The starting design is an antibody Fv set against a helical surface of a stress responsive alpha-beta barrel domain protein from Puniceicoccales.

Target sequence: MLVHTVLFWLNKDVDGPGQTDFRIALESLKSIETAEAVYIGVPAPTEERPVVDTSYDFALTCIFKSIADHDAYQDHPIHHQFLAENKEKFKRVKVFDAQ

Starting design: VH: EVQLQQSGAELVKPGASVKLSCTASGFTSKSFEIHWVKQRPEQGLEWIGRIITYNGNTKYDPKFQGKATITADTSSNTAYLQLSSLTSEDTAVYYCARNFVLYYWGQGTTLTVSS VL: DIVLTQSQKFMSTSVGDRVSVTCKASQNIKDQLAWYQQKPGQSPKALIYSASLRFSGVPDRFTGSGSGTDFTLTISNVQSEDLAEYFCQQYKSEPRTFGGGTKLEIK

Folding the sequences together gives this model.
Amino acid sequence: MLVHTVLFWLNKDVDGPGQTDFRIALESLKSIETAEAVYIGVPAPTEERPVVDTSYDFALTCIFKSIADHDAYQDHPIHHQFLAENKEKFKRVKVFDAQ
Amino acid sequence: EVQLQQSGAELVKPGASVKLSCTASGFTSKSFEIHWVKQRPEQGLEWIGRIITYNGNTKYDPKFQGKATITADTSSNTAYLQLSSLTSEDTAVYYCARNFVLYYWGQGTTLTVSS
Amino acid sequence: DIVLTQSQKFMSTSVGDRVSVTCKASQNIKDQLAWYQQKPGQSPKALIYSASLRFSGVPDRFTGSGSGTDFTLTISNVQSEDLAEYFCQQYKSEPRTFGGGTKLEIK
């Protein structure tokens, strides 16, 4: 199992509708069959603690059976469309891949 | 201000073809996804198909395969719906909508097929 | 094709009331359901996606709930401008399909 987590920080000029556009774009990634699961979230209202980072705008967590399935996901036309439509909105992106 | 502007009402004869347009303005992305939806009072809303402009990929409801052709011109931010071999069953309001979940909707184009 | 059934075609309510519009899917669509509002003579307006998330600018008196096959749009504190037809729509699989609609009348 590969756990693929991505944190997105969007540019400050992305307004409310633009945030919704981005969340809908993340929704499209659920259509890529090589992922076992796709979870999309925002910082949760859990108890504030110094170790809890709530600075990101969106979190994407994908579960893959293998690295090969992750690589197929990265090459999928839907993923390319997601990047083509949205990469100019990224202020910062961090990726964490774990097994 | 983001907007989808559709072409004007059409009155056409059976057997003809028509090409409806949907122009996007105020969006910053050049890659987009446009869906077409047919509305008739008795049949409600019907999804016709969509185009993804990144690679020109289209998908149609089988009911519209051979009837509808969806194209796009990314340089003008315009998507098109061509309907062929028109019959009275094609009389409807046609909407374009943008994004994977149909977030932005055009104002609709009324097509009347009458002899 | 995934069939969406809105069992109530017409509903009547009064300003200030709470009303619930239901949508049932013929198979599991997880949370991949949207709700639309269409006022007379207008194009559809997006209300809810992912079963429960409001589109930007949608008043919080509109709430969506459900998952799997059973979904509900609840309108709290109904206002006169809520006179419209309400449609559910699934985007789990193509062809995308819509519910038959529920017309809400405000007395």
């Amino acid at each position: 199992m590969l756990v693929h987590t991505v944190l997105f920080w969007l540019n400050k000029d992305v307004d409310g509708p633009g945030q919704t556009d981005f969340r809908i774009a993340l929704e499209s990634l659920k259509s890529i069959e090589t992922a076992e699961a796709v979870y999309i979230g925002v910082p949760a209202p859990t108890e504030e603690r110094p170790v809890v980072d709530t600075s990101y705008d969106f979190a994407l967590t994908c579960i893959f059976k293998s690295i090969a399935d992750h690589d197929a996901y990265q090459d999928h036309p839907i993923h390319h469309q997601f990047l083509a439509e949205n990469k100019e909105k990224f202020k910062r992106v961090k990726v964490f891949d774990a097994q | 201000e983001v907007q989808l502007q559709q072409s004007g009402a059409e009155l056409v004869k059976p057997g003809a073809s028509v090409k409806l347009s949907c122009t996007a303005s105020g969006f910053t992305s050049k890659s987009f996804e446009i869906h077409w939806v047919k509305q008739r009072p008795e049949q409600g809303l019907e999804w016709i198909g969509r185009i993804i402009t990144y690679n020109g990929n289209t998908k149609y409801d089988p009911k519209f395969q051979g009837k509808a052709t969806i194209t796009a011109d990314t340089s003008s931010n315009t998507a098109y719906l061509q309907l062929s071999s028109l019959t009275s069953e094609d009389t409807a309001v046609y909407y374009c909508a943008r994004n994977f979940v149909l977030y932005y909707w055009g104002q609709g184009t009324t097509l009347t097929v009458s002899s | 094709d995934i069939v969406l059934t809105q069992s109530q075609k017409f509903m009547s309510t009064s300003v200030g009331d709470r009303v619930s519009v239901t949508c049932k899917a013929s198979q599991n669509i997880k949370d991949q359901l949207a709700w639309y509002q269409q006022k007379p003579g207008q194009s559809p307006k997006a209300l809810i996606y992912s079963a429960s998330l409001r589109f930007s600018g949608v008043p919080d008196r509109f709430t969506g709930s459900g998952s799997g096959t059973d979904f509900t749009l609840t309108i709290s504190n109904v206002q006169s401008e809520d006179l419209a037809e309400y449609f559910c729509q699934q985007y789990k699989s193509e062809p995308r399909t819509f519910g038959g609609g529920t017309k809400l009348e405000i007395k």

Antibody residues are labelled HC (heavy chain) or LC (light chain) and numbered sequentially along each chain; unlabelled residues belong to the target. All structures are computed, and every statement about binding rests on a prediction for the interface, with nothing measured.

In CDR-H3, HC Phe100 lies against Glu27 and Ser28, HC Val101 and HC Tyr103 meet Ile24, and HC Asn99 and HC Tyr104 hydrogen-bond to Asp21. LC Tyr49 and LC Phe55 also cover Ile24, while LC Tyr91 hydrogen-bonds to Glu27 and LC Asp31 forms a salt bridge with Lys30. CDR-H1 and CDR-H2 reach a second helical stretch, from His80 to Glu85. Each candidate is built on the best design so far, the current lead, and compared with it.

## Candidate 1: HC Phe100

HC F100V weakens predicted binding to the target. Valine still touches Glu27 and Ser28, but it is short and branched where phenylalanine offers a broad, flat face, and it probably covers the helix less well. Nearby, HC Asn99 loses its hydrogen bond to Asp21. The starting design remains the lead.

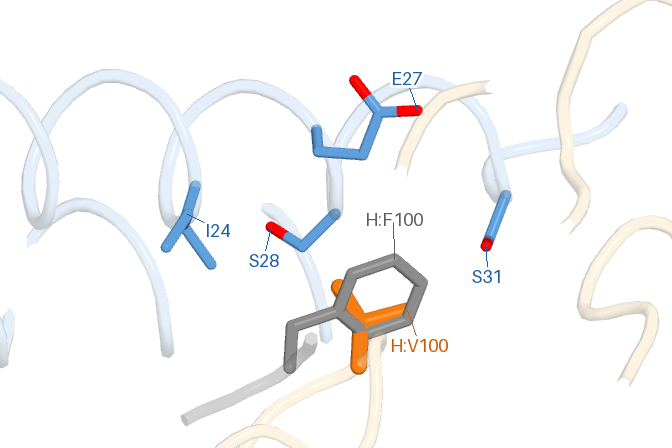
HC F100V beside Ile24, Glu27, Ser28 and Ser31, with the old side chain in gray, the new one in orange and target residues in blue. These views use one predicted model apiece and draw its polar contacts as dashes; the text counts only contacts that most of the models share.

## Candidate 2: HC Tyr103

The predicted outcome of HC Y103F is no real change in binding. Tyrosine rests on Thr20, Asp21 and Ile24, whereas phenylalanine, lacking the hydroxyl, keeps only Ile24. The hydroxyl thus seems dispensable, and the nonpolar contact may be the more useful one. The swap is not retained.

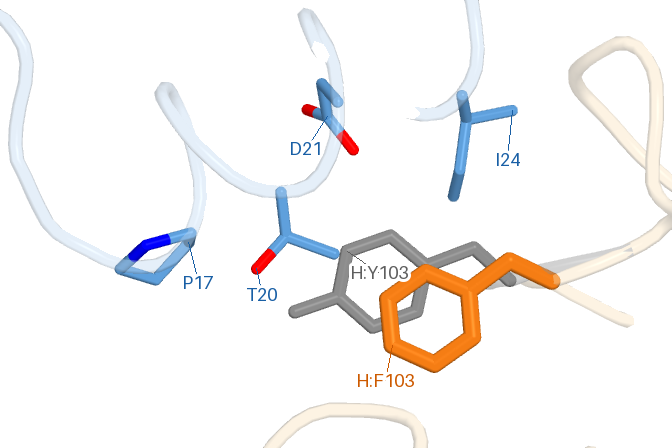
HC Y103F with Pro17, Thr20, Asp21 and Ile24.

## Candidate 3: HC Phe100 and LC Asp31

HC F100W + LC D31K is expected to yield a far looser binder, and the pair is dropped. No reliable pose emerges, so the new contacts are unknown. Tryptophan may be too bulky for the site at Glu27 and Ser28, and lysine puts a positive charge where aspartate paired with Lys30. Either could be responsible.

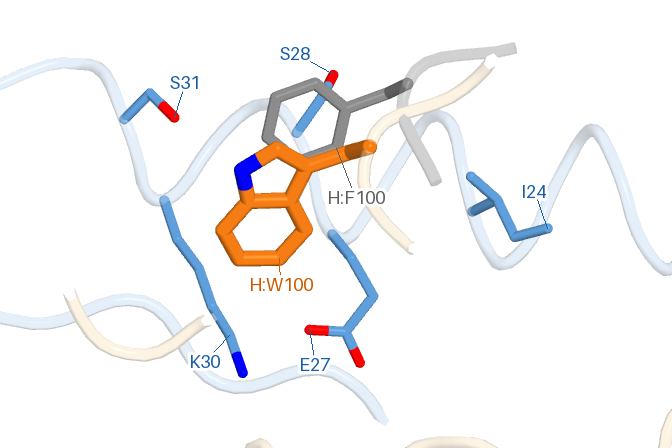
HC F100W with Ile24, Glu27, Ser28, Lys30 and Ser31.

## Candidate 4: HC Tyr54 and LC Tyr91

The calculations indicate that HC Y54N + LC Y91H disfavors complex formation. HC Tyr54 spans His80, Gln81 and Ala84, while asparagine offers only a hydrogen bond to Gln81. Histidine fails to keep the packing and hydrogen bond that LC Tyr91 makes with Glu27. Both swaps give up surface, so the loss cannot be assigned to one, and neither is kept.

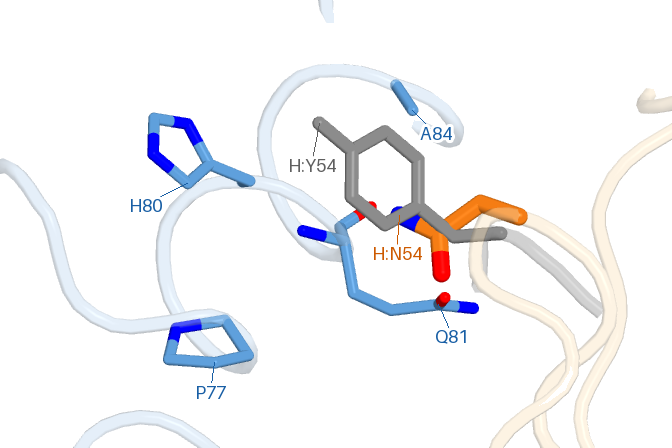
HC Y54N with Pro77, His80, Gln81 and Ala84.

## Candidate 5: HC Asn99

HC N99F greatly weakens predicted binding and is discarded. The small amide hydrogen-bonds to Asp21; the ring that replaces it presses against Asp21 and Glu85, and HC Tyr104 no longer packs against Asp21. A plausible cost is crowding two carboxylates with a group that can neither donate a hydrogen bond nor offset their charge.

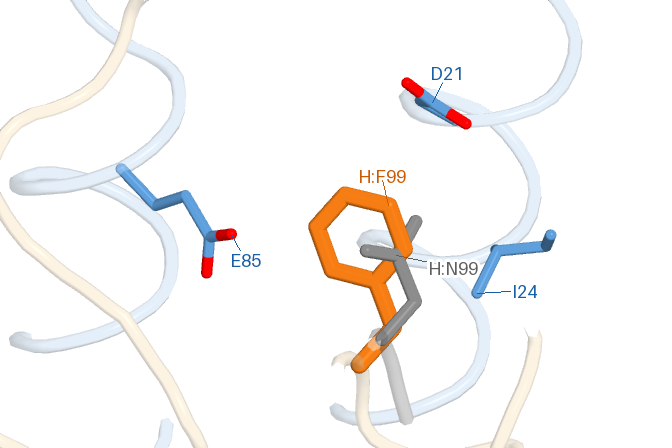
HC N99F with Asp21, Ile24 and Glu85.

## Candidate 6: LC Leu53 and LC Arg96

The computed outcome of LC L53I + LC R96W is a loss of binding. Leucine and isoleucine alike only graze Arg23, and neither side chain at LC 96 holds a contact with the target. Any effect is probably indirect: LC Tyr49 leaves Ile24, and HC Asn99 loses its bond to Asp21. The current lead stands.

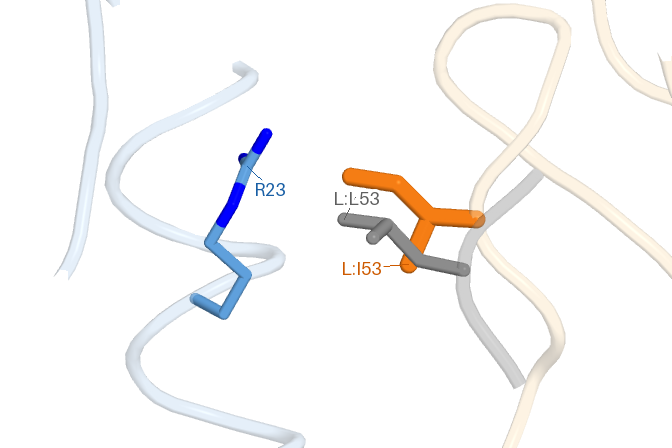
LC L53I next to Arg23.

## Candidate 7: HC Tyr104 and LC Asp31

HC Y104I + LC D31T yields a binder predicted to be about equivalent to the current lead. Isoleucine gives up the tyrosine's hold on Asp21. Threonine forfeits the salt bridge to Lys30 but also removes a negative charge near Glu27. Compensation may explain the tie, since HC Arg98 now pairs with Asp21 and LC Ser50 hydrogen-bonds to Lys30. The swaps are not carried forward.

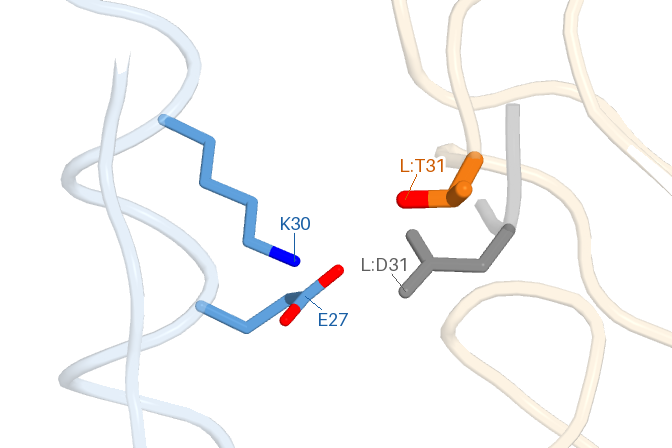
LC D31T with Glu27 and Lys30.

## Candidate 8: HC Tyr103

In the calculations, HC Y103R is neutral toward complex formation. Arginine preserves the packing on Thr20 and Ile24, forms a salt bridge with Asp21 and hydrogen-bonds to the backbone of Pro17. These polar gains may merely repay the cost of stripping water from a charged, flexible side chain. Tyrosine stays.

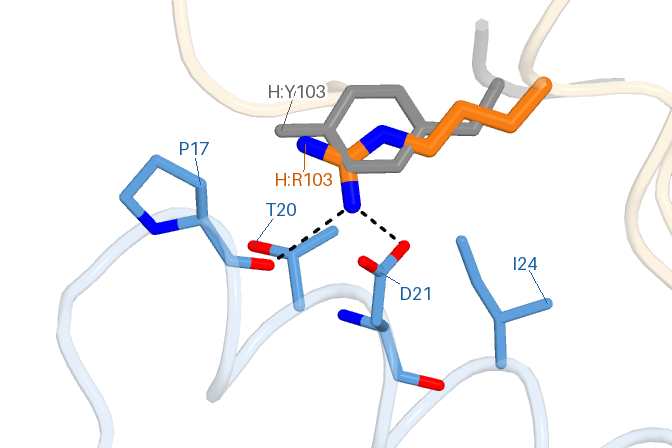
HC Y103R with Pro17, Thr20, Asp21 and Ile24.

## Candidate 9: HC Phe100 and LC Asp31

HC F100T + LC D31Q sharply weakens predicted binding, and the lead is unchanged. The complex cannot be placed with confidence. Threonine removes the ring from Glu27 and Ser28, and glutamine removes the charge that paired with Lys30. The earlier valine result casts suspicion on the lost ring, although the swaps are not separated here.

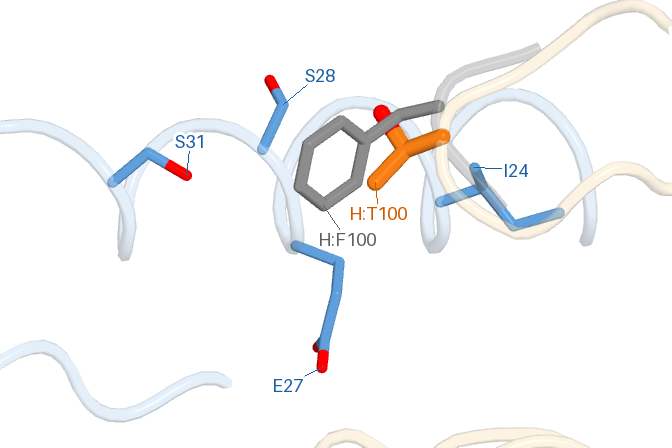
HC F100T laid onto the earlier design's pose, with Ile24, Glu27, Ser28 and Ser31.

## Candidate 10: HC Ser31

The predicted outcome of HC S31A is a gain in binding. Serine only brushes Gln81, Ala84 and Glu85, whereas alanine settles against Ala84 and Glu85. A methyl group probably suits this close approach better than a hydroxyl that must shed water without finding a partner. HC Phe32 gains a backbone hydrogen bond to Gln81, though that also appears in candidates with no predicted gain. This design becomes the current lead.

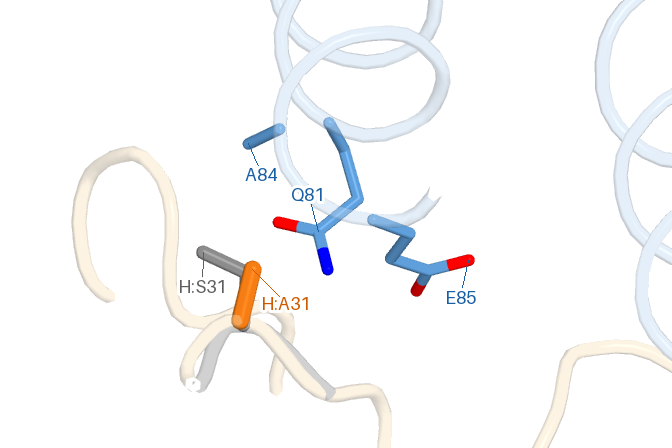
HC S31A with Gln81, Ala84 and Glu85.

## Candidate 11: HC Tyr54 and LC Ser56

HC Y54T + LC S56A, applied to the new lead, is expected to yield a looser binder. HC Tyr54 now lies across Pro77, His80 and Gln81; threonine adds a hydrogen bond to Gln81 but reaches neither of the others. Alanine at LC 56 lets go of Pro17 and scarcely meets Thr20. The extra bond apparently cannot offset the combined loss of packing, and the pair is set aside.

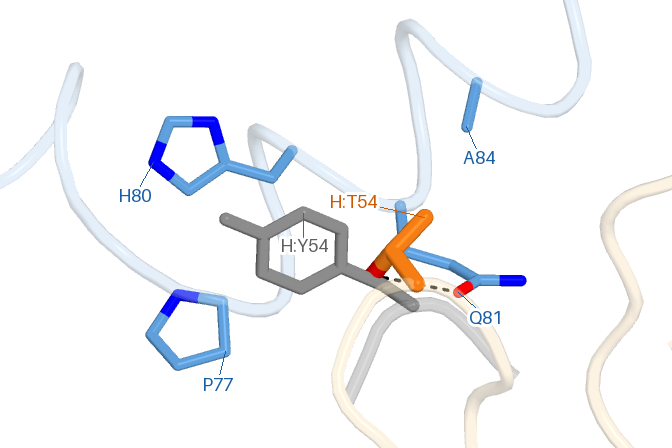
HC Y54T with Pro77, His80, Gln81 and Ala84.

## Candidate 12: LC Lys30 and LC Arg96

The calculations indicate that LC K30N + LC R96Y strongly disfavors complex formation, so neither swap is kept. Neither position engages the target steadily, before or after. HC Ser29 loses a hydrogen bond to the backbone of Glu85, but the contacts do not explain so large a drop.

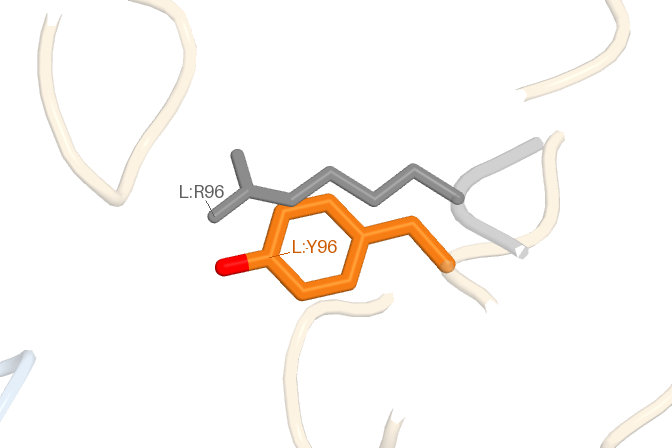
LC R96Y, with no target residue close enough to be drawn.

## Candidate 13: HC Phe100 and HC Tyr103

HC F100E + HC Y103W severely weakens predicted binding and leaves no dependable pose. Glutamate puts a negative charge where phenylalanine lay against Glu27, which invites repulsion. Tryptophan adds bulk at a position facing Thr20, Asp21 and Ile24 and may share the blame. The current lead holds.

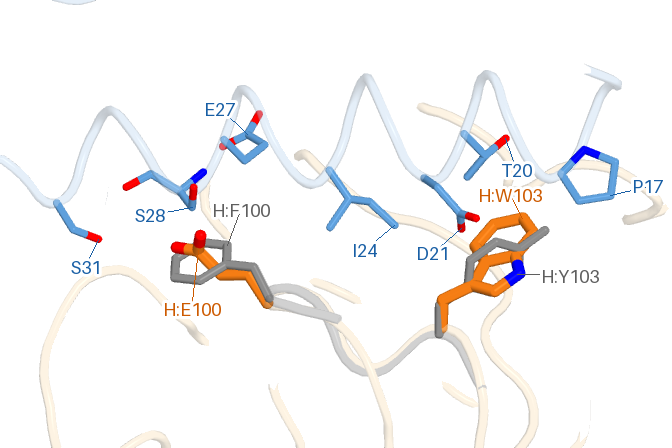
HC F100E + HC Y103W laid onto the earlier design's pose, with Thr20, Asp21, Ile24, Glu27 and Ser28.

## Candidate 14: HC Glu33 and HC Leu102

The computed outcome of HC E33I + HC L102P is a gain in binding. HC Glu33 sits close to the like-charged Glu85; isoleucine removes that charge and packs against Gln81. Neither leucine nor proline at HC 102 makes a lasting contact, though proline may stiffen CDR-H3. LC Gln32 now reaches Lys30 and LC Leu53 reaches Arg23, while HC Tyr104 releases Asp21. Relief of repulsion is plausible, but the credit belongs to the pair, which is carried into the new lead.

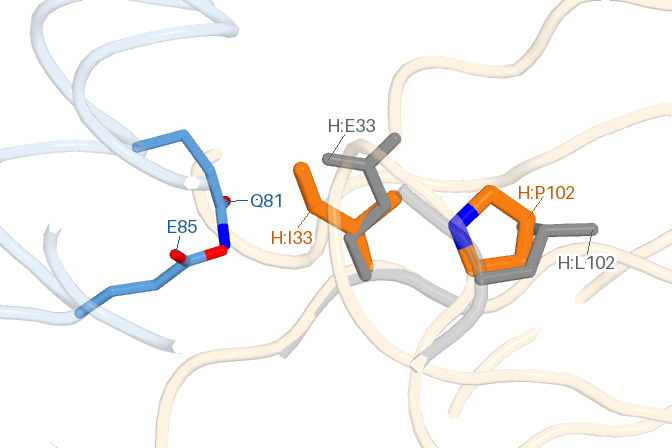
HC E33I + HC L102P with Gln81 and Glu85.

## Candidate 15: HC Tyr54 and LC Tyr91

HC Y54S + LC Y91L yields a much looser binder in the prediction. Serine hydrogen-bonds to Gln81 but abandons Pro77 and His80. Leucine has no hydroxyl to offer Glu27 and loses that contact altogether. LC Ser50 picks up a bond to Glu27, apparently too little to make up for the missing rings. The lead keeps its tyrosines.

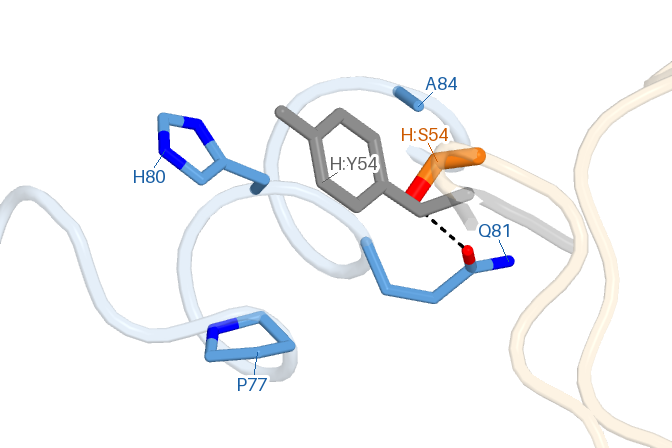
HC Y54S with Pro77, His80, Gln81 and Ala84.

## Candidate 16: LC Tyr49

The calculations indicate that LC Y49R strongly disfavors complex formation. This framework tyrosine rests on Arg23 and Ile24. Arginine leaves both to form a salt bridge with Glu27, and HC Phe100 loses its contact with that glutamate. The ion pair seems a poor exchange for aromatic packing, and the swap is dropped.

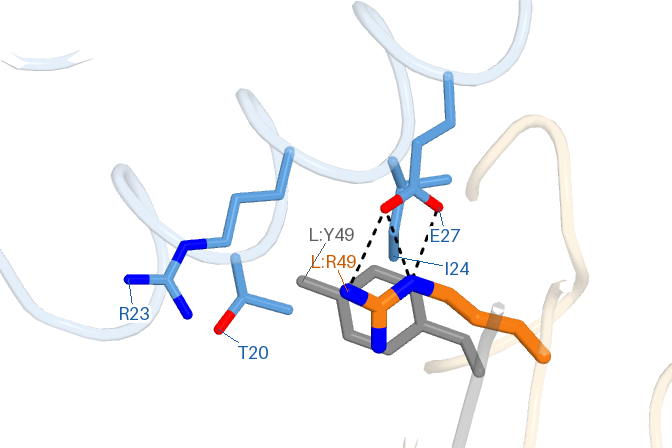
LC Y49R with Thr20, Arg23, Ile24 and Glu27.

## Candidate 17: HC Phe32 and HC Ile33

HC F32L + HC I33V weakens predicted binding. Leucine preserves the backbone hydrogen bond to Gln81, and valine still packs against the same residue, so the contacts do not account for the loss. The smaller side chains may support CDR-H1 less well. The current lead is retained.

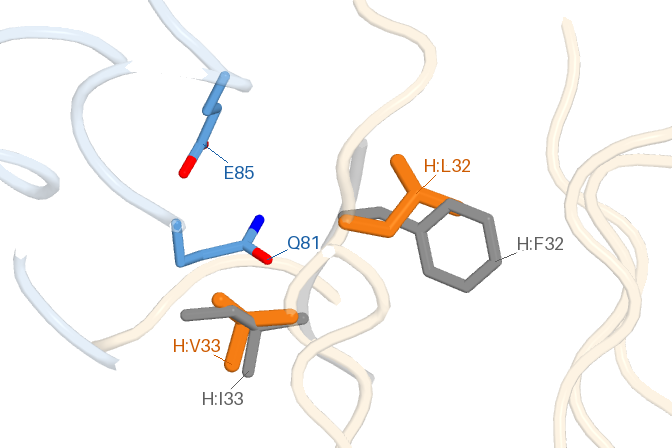
HC F32L + HC I33V with Gln81 and Glu85.

## The resulting design and its target

The best design overall is candidate 14, which carries HC S31A + HC E33I + HC L102P. It is predicted to bind far better than the starting design, and its interface is modelled with confidence.

Final design: VH: EVQLQQSGAELVKPGASVKLSCTASGFTSKAFIIHWVKQRPEQGLEWIGRIITYNGNTKYDPKFQGKATITADTSSNTAYLQLSSLTSEDTAVYYCARNFVPYYWGQGTTLTVSS VL: DIVLTQSQKFMSTSVGDRVSVTCKASQNIKDQLAWYQQKPGQSPKALIYSASLRFSGVPDRFTGSGSGTDFTLTISNVQSEDLAEYFCQQYKSEPRTFGGGTKLEIK

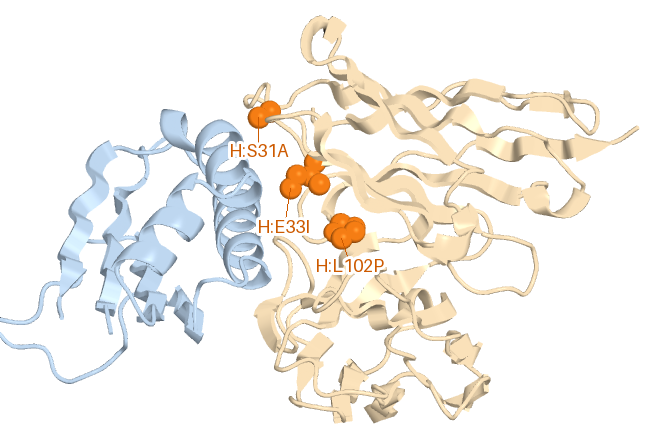
The whole final complex, with the target in pale blue, the binder in pale orange and the side chains that differ from the start as orange spheres.

Along the helix from Thr20 to Ser31, the predictions favor broad packing: phenylalanine at HC 100 over Glu27 and Ser28, and tyrosine at LC 49 over Arg23 and Ile24. Each is supported by a single swap. HC 103 is more permissive, with tyrosine, phenylalanine and arginine all reaching Ile24. Tyrosine also appears preferred at LC 91, where it bonds to Glu27, and at HC 54, where it spans Pro77, His80 and Gln81, although both were changed only in pairs.

Near Gln81, Ala84 and Glu85, the predictions favor nonpolar side chains of fitting size: alanine at HC 31, and isoleucine at HC 33 together with proline at HC 102. They argue against a bulky ring at HC 99, probably against acids facing Glu27 or Glu85, and against trading aromatic packing for an isolated hydrogen bond or salt bridge. They also counsel caution at LC Arg96, since both pairs that replace it lower predicted binding even though it has no steady contact with the target.